# A nanobody against a RelE/ParE family toxin

Our target was a RelE/ParE family toxin from a type II toxin-antitoxin system of Caulobacter. The site was a largely helical face, with exposed hydrophobic side chains, flanking arginines and an adjoining N-terminal loop.

Target sequence: MPPAAVAPQARRELLAASTWISGDSPRAALRLMETFLAAADALGRNPHLGQEQPDIVRPPYRLLRLRGFPYVLAYDPSRNPPVIARVLHGARDLAEALKSL

Starting nanobody: QVQLQESGGGLVQPGGSLRLSCAASGSSSSIAFAGWYRQAPGKQREPVAISVTVGNTYYAEPVKGRFTISRDNAQNKVYLQMNSLKPEDTAVYYCWLLREDDERFSWGQGTQVTVSS

Co-folded model of the target and the binder:
Amino acid sequence: MPPAAVAPQARRELLAASTWISGDSPRAALRLMETFLAAADALGRNPHLGQEQPDIVRPPYRLLRLRGFPYVLAYDPSRNPPVIARVLHGARDLAEALKSL
Amino acid sequence: QVQLQESGGGLVQPGGSLRLSCAASGSSSSIAFAGWYRQAPGKQREPVAISVTVGNTYYAEPVKGRFTISRDNAQNKVYLQMNSLKPEDTAVYYCWLLREDDERFSWGQGTQVTVSS
């Protein structure tokens, strides 16, 4: 199963996240990227791994928290492969940030 | 899915150097992210180096100071310069990349690096 694809905005957000983390820990930035790649692979195998949260993002989007990091992926499981649309810090107002989806 | 072609692996003595190269064909798009990971027999894969921009790179602790990732966006190539090689660096090395105009990852087939006297 191919890994989940990464939309252009999610790619830019991942760059911003890795850059921000690297100011505290370059090793943590490496681990973020590895964790993200592992998540993309897992979503390719199991598109419903994340959770529906209709109060935060409209269907069919689901949310998946990156293990060990304060980042949440918003992705579309109905695409083949699934598409990661956003990479957002979980402390943000996610409902507001995800309105445009 | 675009396949990446790794080259530059081989057998080398401890203390030696190798330069791995990874090329993608068929696209004019710039590289957004690129990286290398490695996997030794019977072990989990581990990250080696990641380039998030031309000037912004991160390294796993065991290779820091010895390995350098670089890229040539004009030629769609990614490199891993490996110096002061040790037996524990023995593994299959894989490149991956994400281009700016492609939502899908590209993965390499791997190149064997063996560090042995």

All the structures and binding outcomes here were computed, not measured. Numbering is sequential along each chain, rather than by an antibody scheme.

At the outset, the nanobody's CDR1 and CDR2 covered toxin Leu15, Leu30 and Met33, while CDR3 reached toxin Val6, Arg11 and Leu37. Each step made swaps in the template, meaning the best design up to then, and was judged against it.

## 1. Y58K/F105L

Y58K/F105L gave a far poorer predicted binder. The nanobody's Tyr58 had hydrogen-bonded to the backbone of toxin Ser18, and its Phe105 had touched toxin Val6, Phe36 and Leu37. With both rings gone, no reliable complex emerged, and we could not apportion the blame.

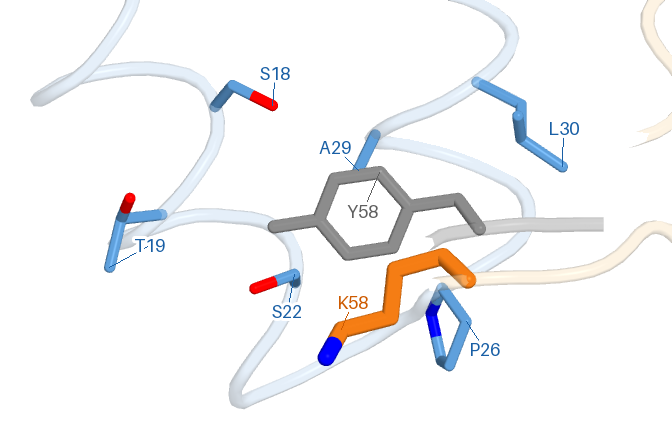
Y58K near toxin Ser18, Ser22, Pro26 and Leu30, with the old side chain gray, the new one orange and target residues blue. In every panel, a dashed line is a polar contact in that particular model; the text goes by what most predictions agree on, which may be fewer bonds.

## 2. F33Y/T53M

With F33Y/T53M, we again had a far poorer predicted binder. In the template, Phe33 nestled among toxin Arg11, Leu14, Leu15 and Met33, and Thr53 touched toxin Leu15. Either larger side chain may have crowded this patch, but the variant could not be placed reliably.

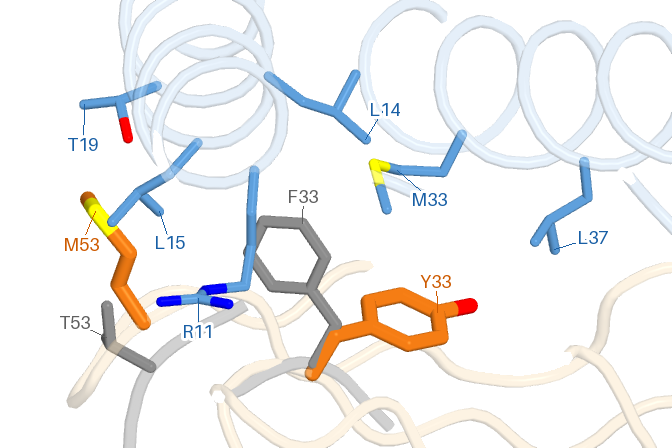
F33Y/T53M, overlaid on the earlier design's pose, near toxin Arg11, Leu14, Leu15 and Met33.

## 3. S29G

S29G, in CDR1, made a better predicted binder and became the template. Neither residue touched the toxin consistently, although the nanobody's Tyr58 gained contact with toxin Ser18. Glycine may have let the loop settle differently; direct contacts did not explain the gain.

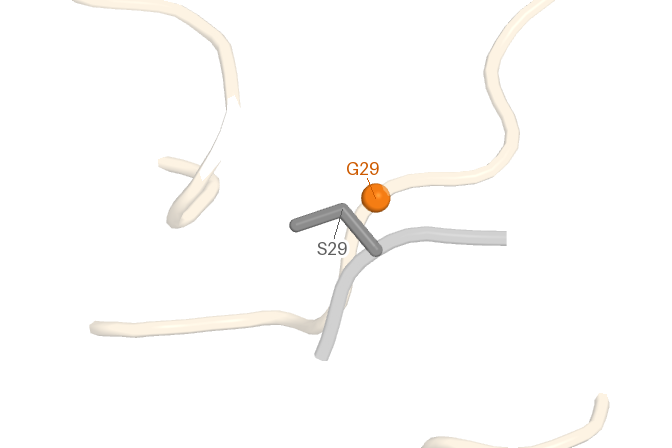
S29G, with no target residue close enough to be drawn.

## 4. F33L

F33L left a far poorer predicted binder, with no dependable binding geometry. Leucine is hydrophobic too, but it probably could not fill the space the ring had occupied between toxin Leu14, Leu15 and Met33.

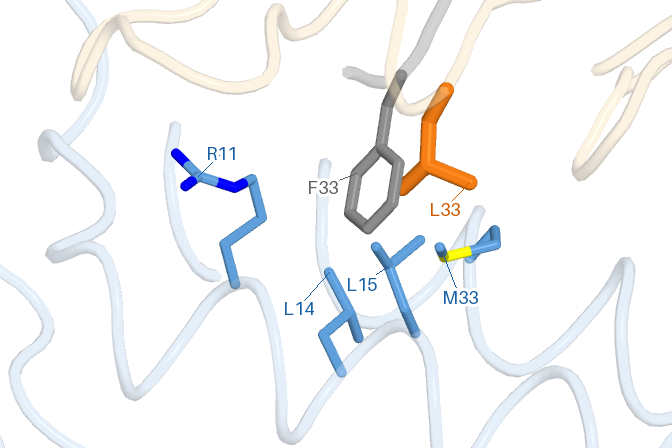
F33L beside toxin Arg11, Leu14, Leu15 and Met33.

## 5. F33L/E103V

The pair F33L/E103V was also a far poorer predicted binder, and its placement was uncertain. The nanobody's Glu103 had formed a backbone-to-backbone hydrogen bond with toxin Val6. Since F33L was so damaging alone, we learned little about the valine.

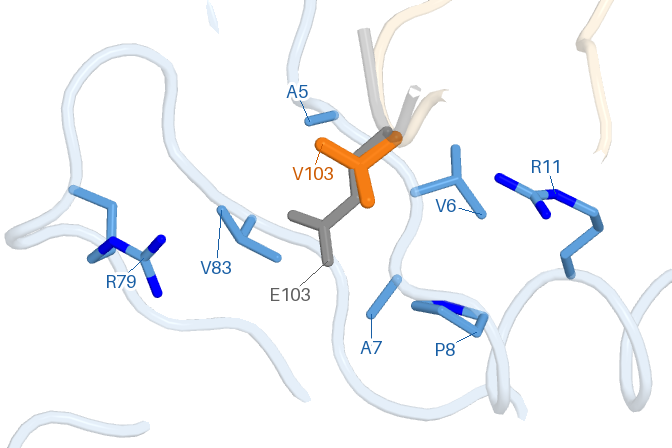
E103V near toxin Ala5, Val6, Ala7 and Pro8.

## 6. F105L

F105L alone produced a poorer predicted binder. The template's Phe105 touched toxin Pro3, Val6 and Leu37, whereas leucine missed Val6. Hydrogen bonds from CDR2 also shifted. Losing the hydrophobic link between toxin Val6 and Leu37 was a plausible cause.

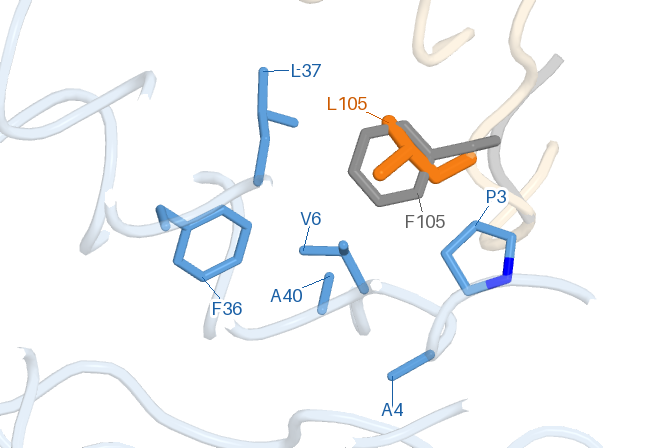
F105L among toxin Pro3, Val6, Phe36 and Leu37.

## 7. E103L

A far poorer predicted binder came from E103L, with no trustworthy complex to inspect. Leucine could in principle have kept glutamate's backbone bond to toxin Val6, so the side chain seemed to matter. An acid plausibly suited this spot near toxin Arg11 and Arg79.

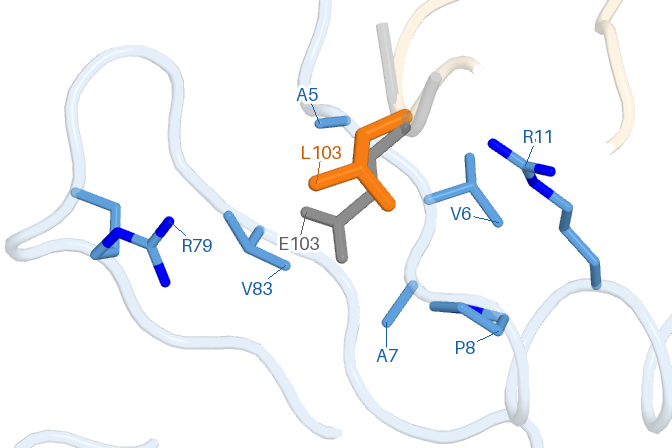
E103L near toxin Val6, Arg11 and Arg79.

## 8. I50Y

I50Y, in CDR2, yielded a poorer predicted binder. Tyrosine kept isoleucine's contacts with toxin Leu30 and Met33 and added Glu34 and Leu37. However, the nanobody's Tyr58 lost side-chain contact with toxin Ser18 and Met33, so the extra bulk may have disturbed a neighbor.

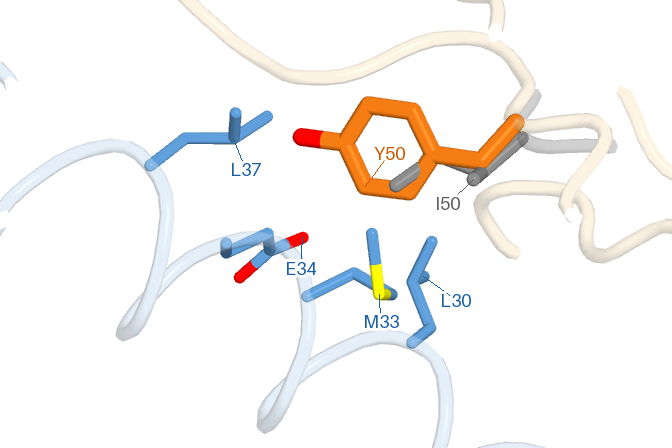
I50Y against toxin Leu30, Met33, Glu34 and Leu37.

## 9. F105I

F105I was a better predicted binder, and we carried it forward. Isoleucine gave up toxin Pro3 but held both Val6 and Leu37, and the nanobody's framework Tyr37 also reached toxin Leu37. CDR2 shifted just as it had with F105L, which pointed to the local fit, including the retained Val6 contact, as the difference.

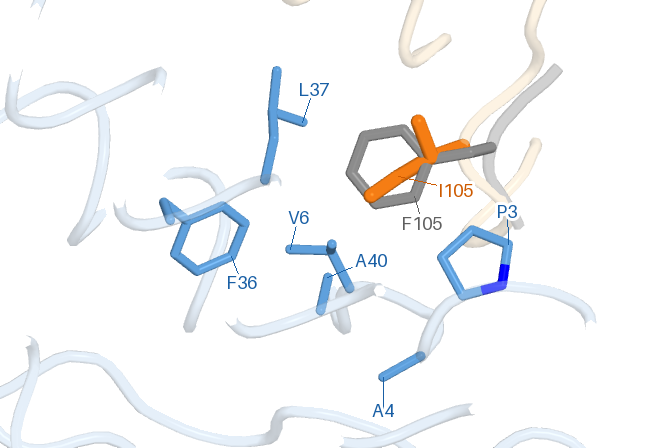
F105I among toxin Pro3, Val6, Phe36 and Leu37.

## 10. V52T/E100W

Together, V52T/E100W made a better predicted binder and became the template. Threonine touched toxin Leu15, as valine had. Where glutamate had only rested against toxin Arg11, tryptophan spread across Arg11, Arg12 and Leu15, with a backbone hydrogen bond to Arg11. The nanobody's Tyr58 also regained its bond to toxin Ser18, lost in step 9.

An indole lies well against arginines and leucines, but neither swap was tested alone, so the credit belonged to the pair.

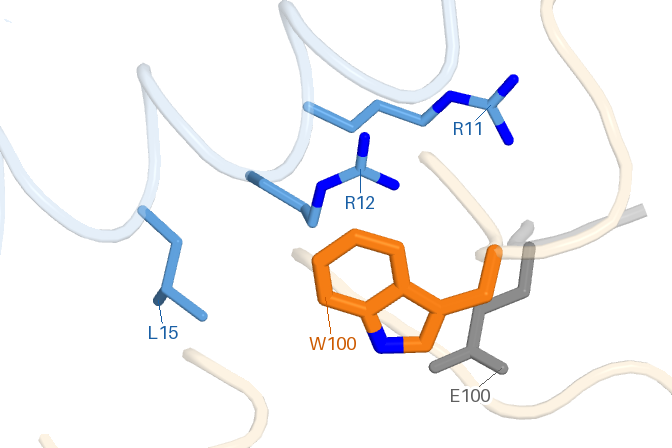
E100W beside toxin Arg11, Arg12 and Leu15.

## 11. L98V

L98V, in CDR3, gave a far poorer predicted binder. Leucine had touched toxin Val6 and Arg11; the shorter valine reached only Arg11, and the nanobody's Tyr58 lost its bond to toxin Ser18. As in step 6, a hydrophobic contact with Val6 seemed costly to lose.

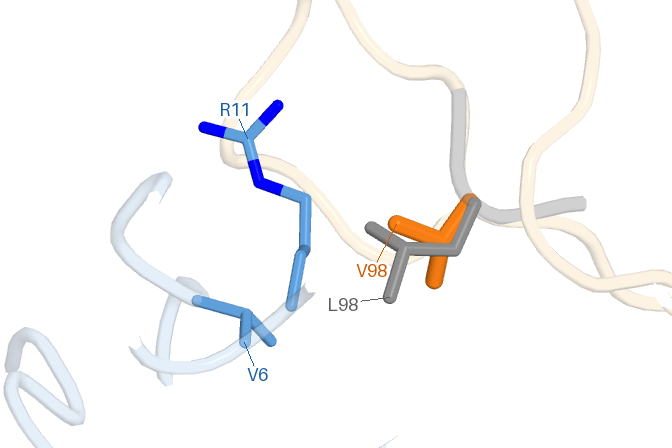
L98V near toxin Val6 and Arg11.

## 12. I50Y/V54L

I50Y/V54L was neither a better nor a poorer predicted binder, so the template stayed. This time the nanobody's Tyr50 hydrogen-bonded to toxin Ser18 and the Ala29 backbone, while its Tyr58 traded toxin Ser18 for Ser22. Leucine, like valine, touched toxin Leu15. The new bonds may simply have offset what was lost.

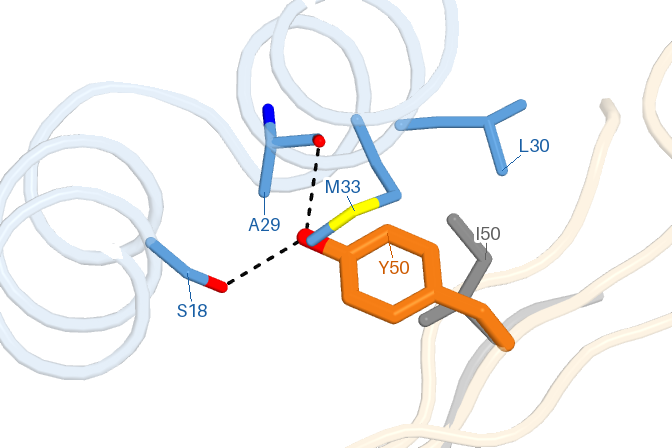
I50Y near toxin Ser18, Ala29, Leu30 and Met33.

## 13. R104H

R104H left predicted binding about the same and was not kept. Arginine had no consistent partner, while histidine touched toxin Pro81. That contact at the rim apparently added little.

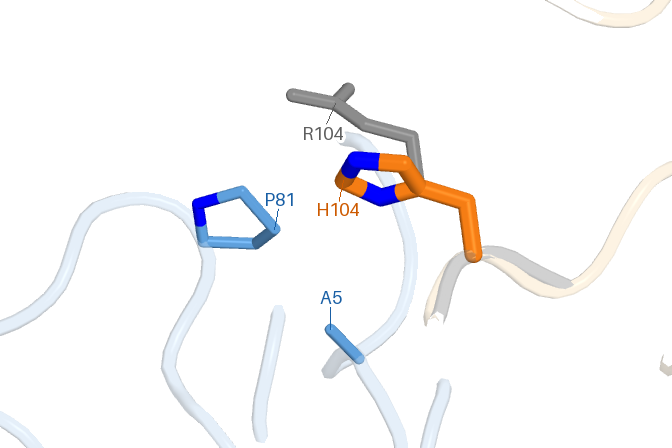
R104H near toxin Ala5 and Pro81.

## 14. L98Y

With L98Y came a far poorer predicted binder that could not be positioned reliably. Tyrosine was probably too bulky for leucine's place between toxin Val6 and Arg11. Taken with step 11, this suggested a space with narrow size limits.

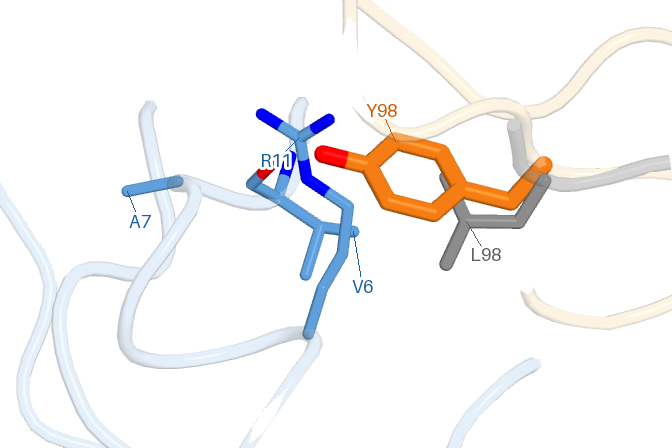
L98Y, overlaid on the earlier design's pose, near toxin Val6, Ala7 and Arg11.

## 15. Y58K

By itself, Y58K made a far poorer predicted binder. Lysine still touched toxin Pro26 and Ala29, but lost tyrosine's contacts with Ser22 and Leu30 and its bond to the Ser18 backbone. A salt bridge from the nanobody's Glu61 to toxin Arg27 did not compensate. A flexible, charged chain seemed a poor substitute for a broad ring with a hydroxyl.

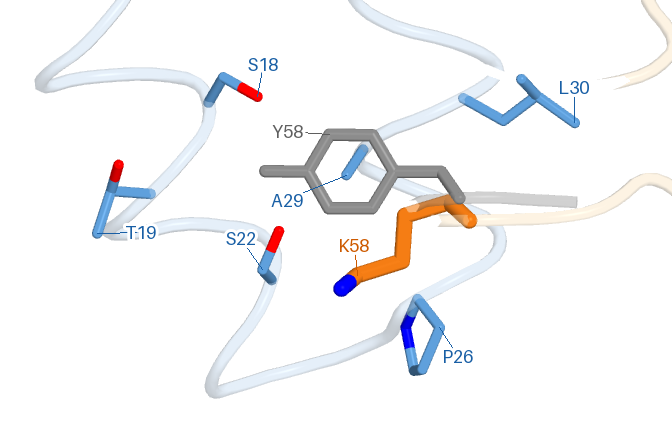
Y58K near toxin Ser18, Ser22, Pro26, Ala29 and Leu30.

## 16. E103D

E103D was about as good a predicted binder as the template, which we retained. Aspartate kept the contact with toxin Ala5 and the backbone bond to Val6, but lost the salt bridge that glutamate made to Arg79 in this template. That bridge thus looked dispensable; set against step 7, an acidic or polar character seemed more important.

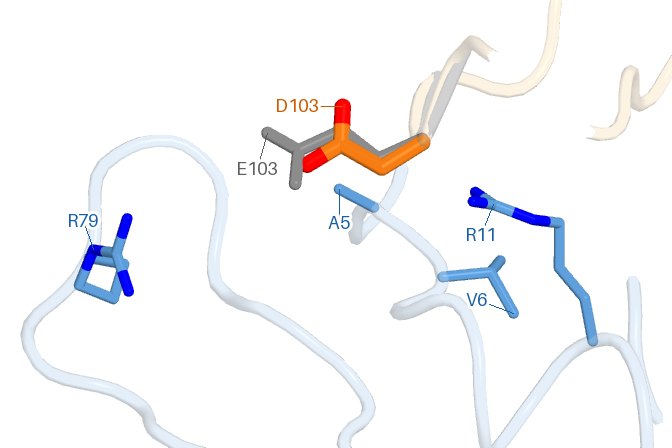
E103D near toxin Ala5, Val6, Arg11 and Arg79.

## 17. F33Y/Y59M

F33Y/Y59M resulted in a poorer predicted binder. Tyrosine kept phenylalanine's hydrophobic contacts and added hydrogen bonds to the backbone of toxin Arg11 and Leu15. The nanobody's residue 59 only grazed toxin Leu30 in either form, and its Pro47 lost touch with that leucine. Burying a hydroxyl may have cost more than the bonds returned, although the methionine could also have been responsible.

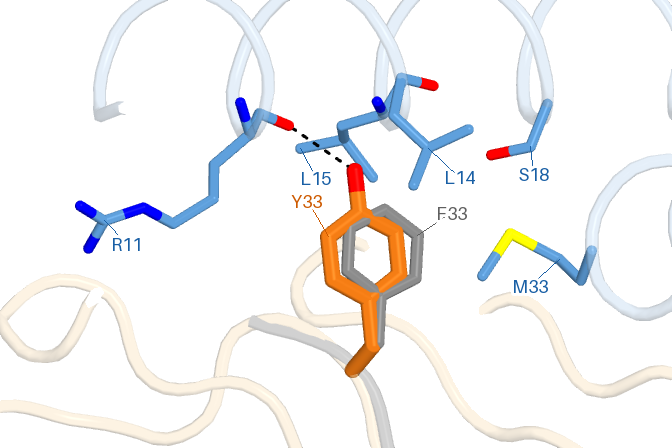
F33Y among toxin Arg11, Leu14, Leu15 and Met33.

## 18. V54L

V54L alone gave an essentially unchanged predicted binder and was not adopted. Both side chains touched toxin Leu15, so the extra carbon apparently offered nothing. This also suggested that I50Y had been roughly neutral in step 12, and that its effect depended on the template.

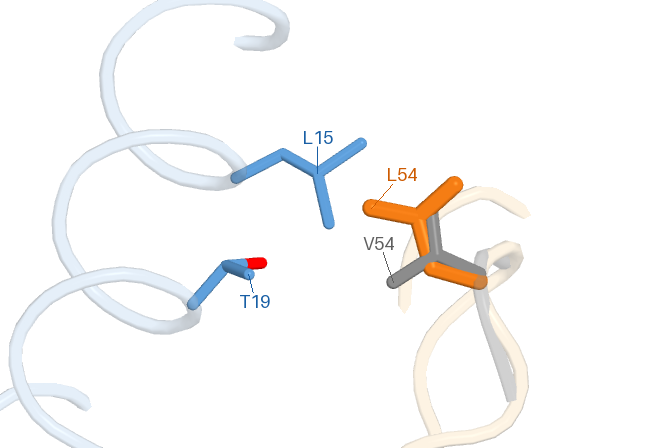
V54L near toxin Leu15 and Thr19.

## What this target wanted

The best design came from step 10 and carried S29G/V52T/E100W/F105I. It was a far better predicted binder than the start, with a confidently modelled interface.

Final nanobody: QVQLQESGGGLVQPGGSLRLSCAASGSSGSIAFAGWYRQAPGKQREPVAISTTVGNTYYAEPVKGRFTISRDNAQNKVYLQMNSLKPEDTAVYYCWLLRWDDERISWGQGTQVTVSS

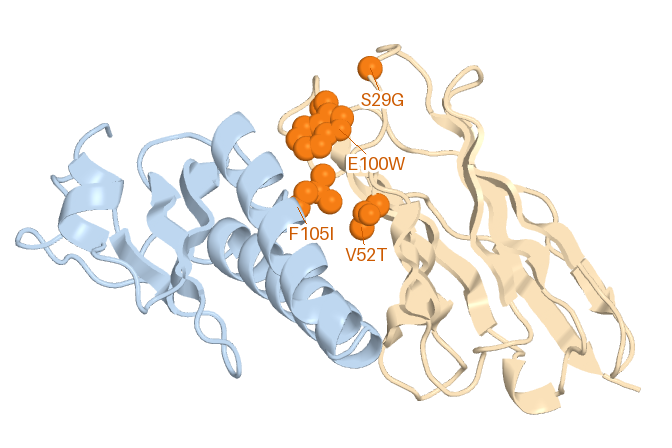
The whole final complex, with the target pale blue, the binder pale orange and side chains that differ from the start as orange spheres.

Along the helices, the predictions favored two aromatic anchors on the nanobody: Phe33 against toxin Leu14, Leu15 and Met33, and Tyr58 spanning toxin Ser18 to Leu30. The nanobody's Ile50 covered toxin Leu30 and Met33, where tyrosine brought no gain. Its Trp100, paired with Thr52, was favored around toxin Arg11, Arg12 and Leu15, as was Gly29 away from the interface.

At the toxin's N-terminal loop, the predictions favored closely fitted aliphatic side chains, with the nanobody's Leu98 and Ile105 both touching toxin Val6. Beside them, position 103 did best as an acid, glutamate or aspartate, with its backbone bonded to that same valine.

The swaps to avoid, by these predictions, were leucine at nanobody positions 33, 103 or 105, lysine at 58, and valine or tyrosine at 98. Extra contacts alone were a poor guide: preserving the anchors and the hydrophobic fit around toxin Val6 appeared to matter more.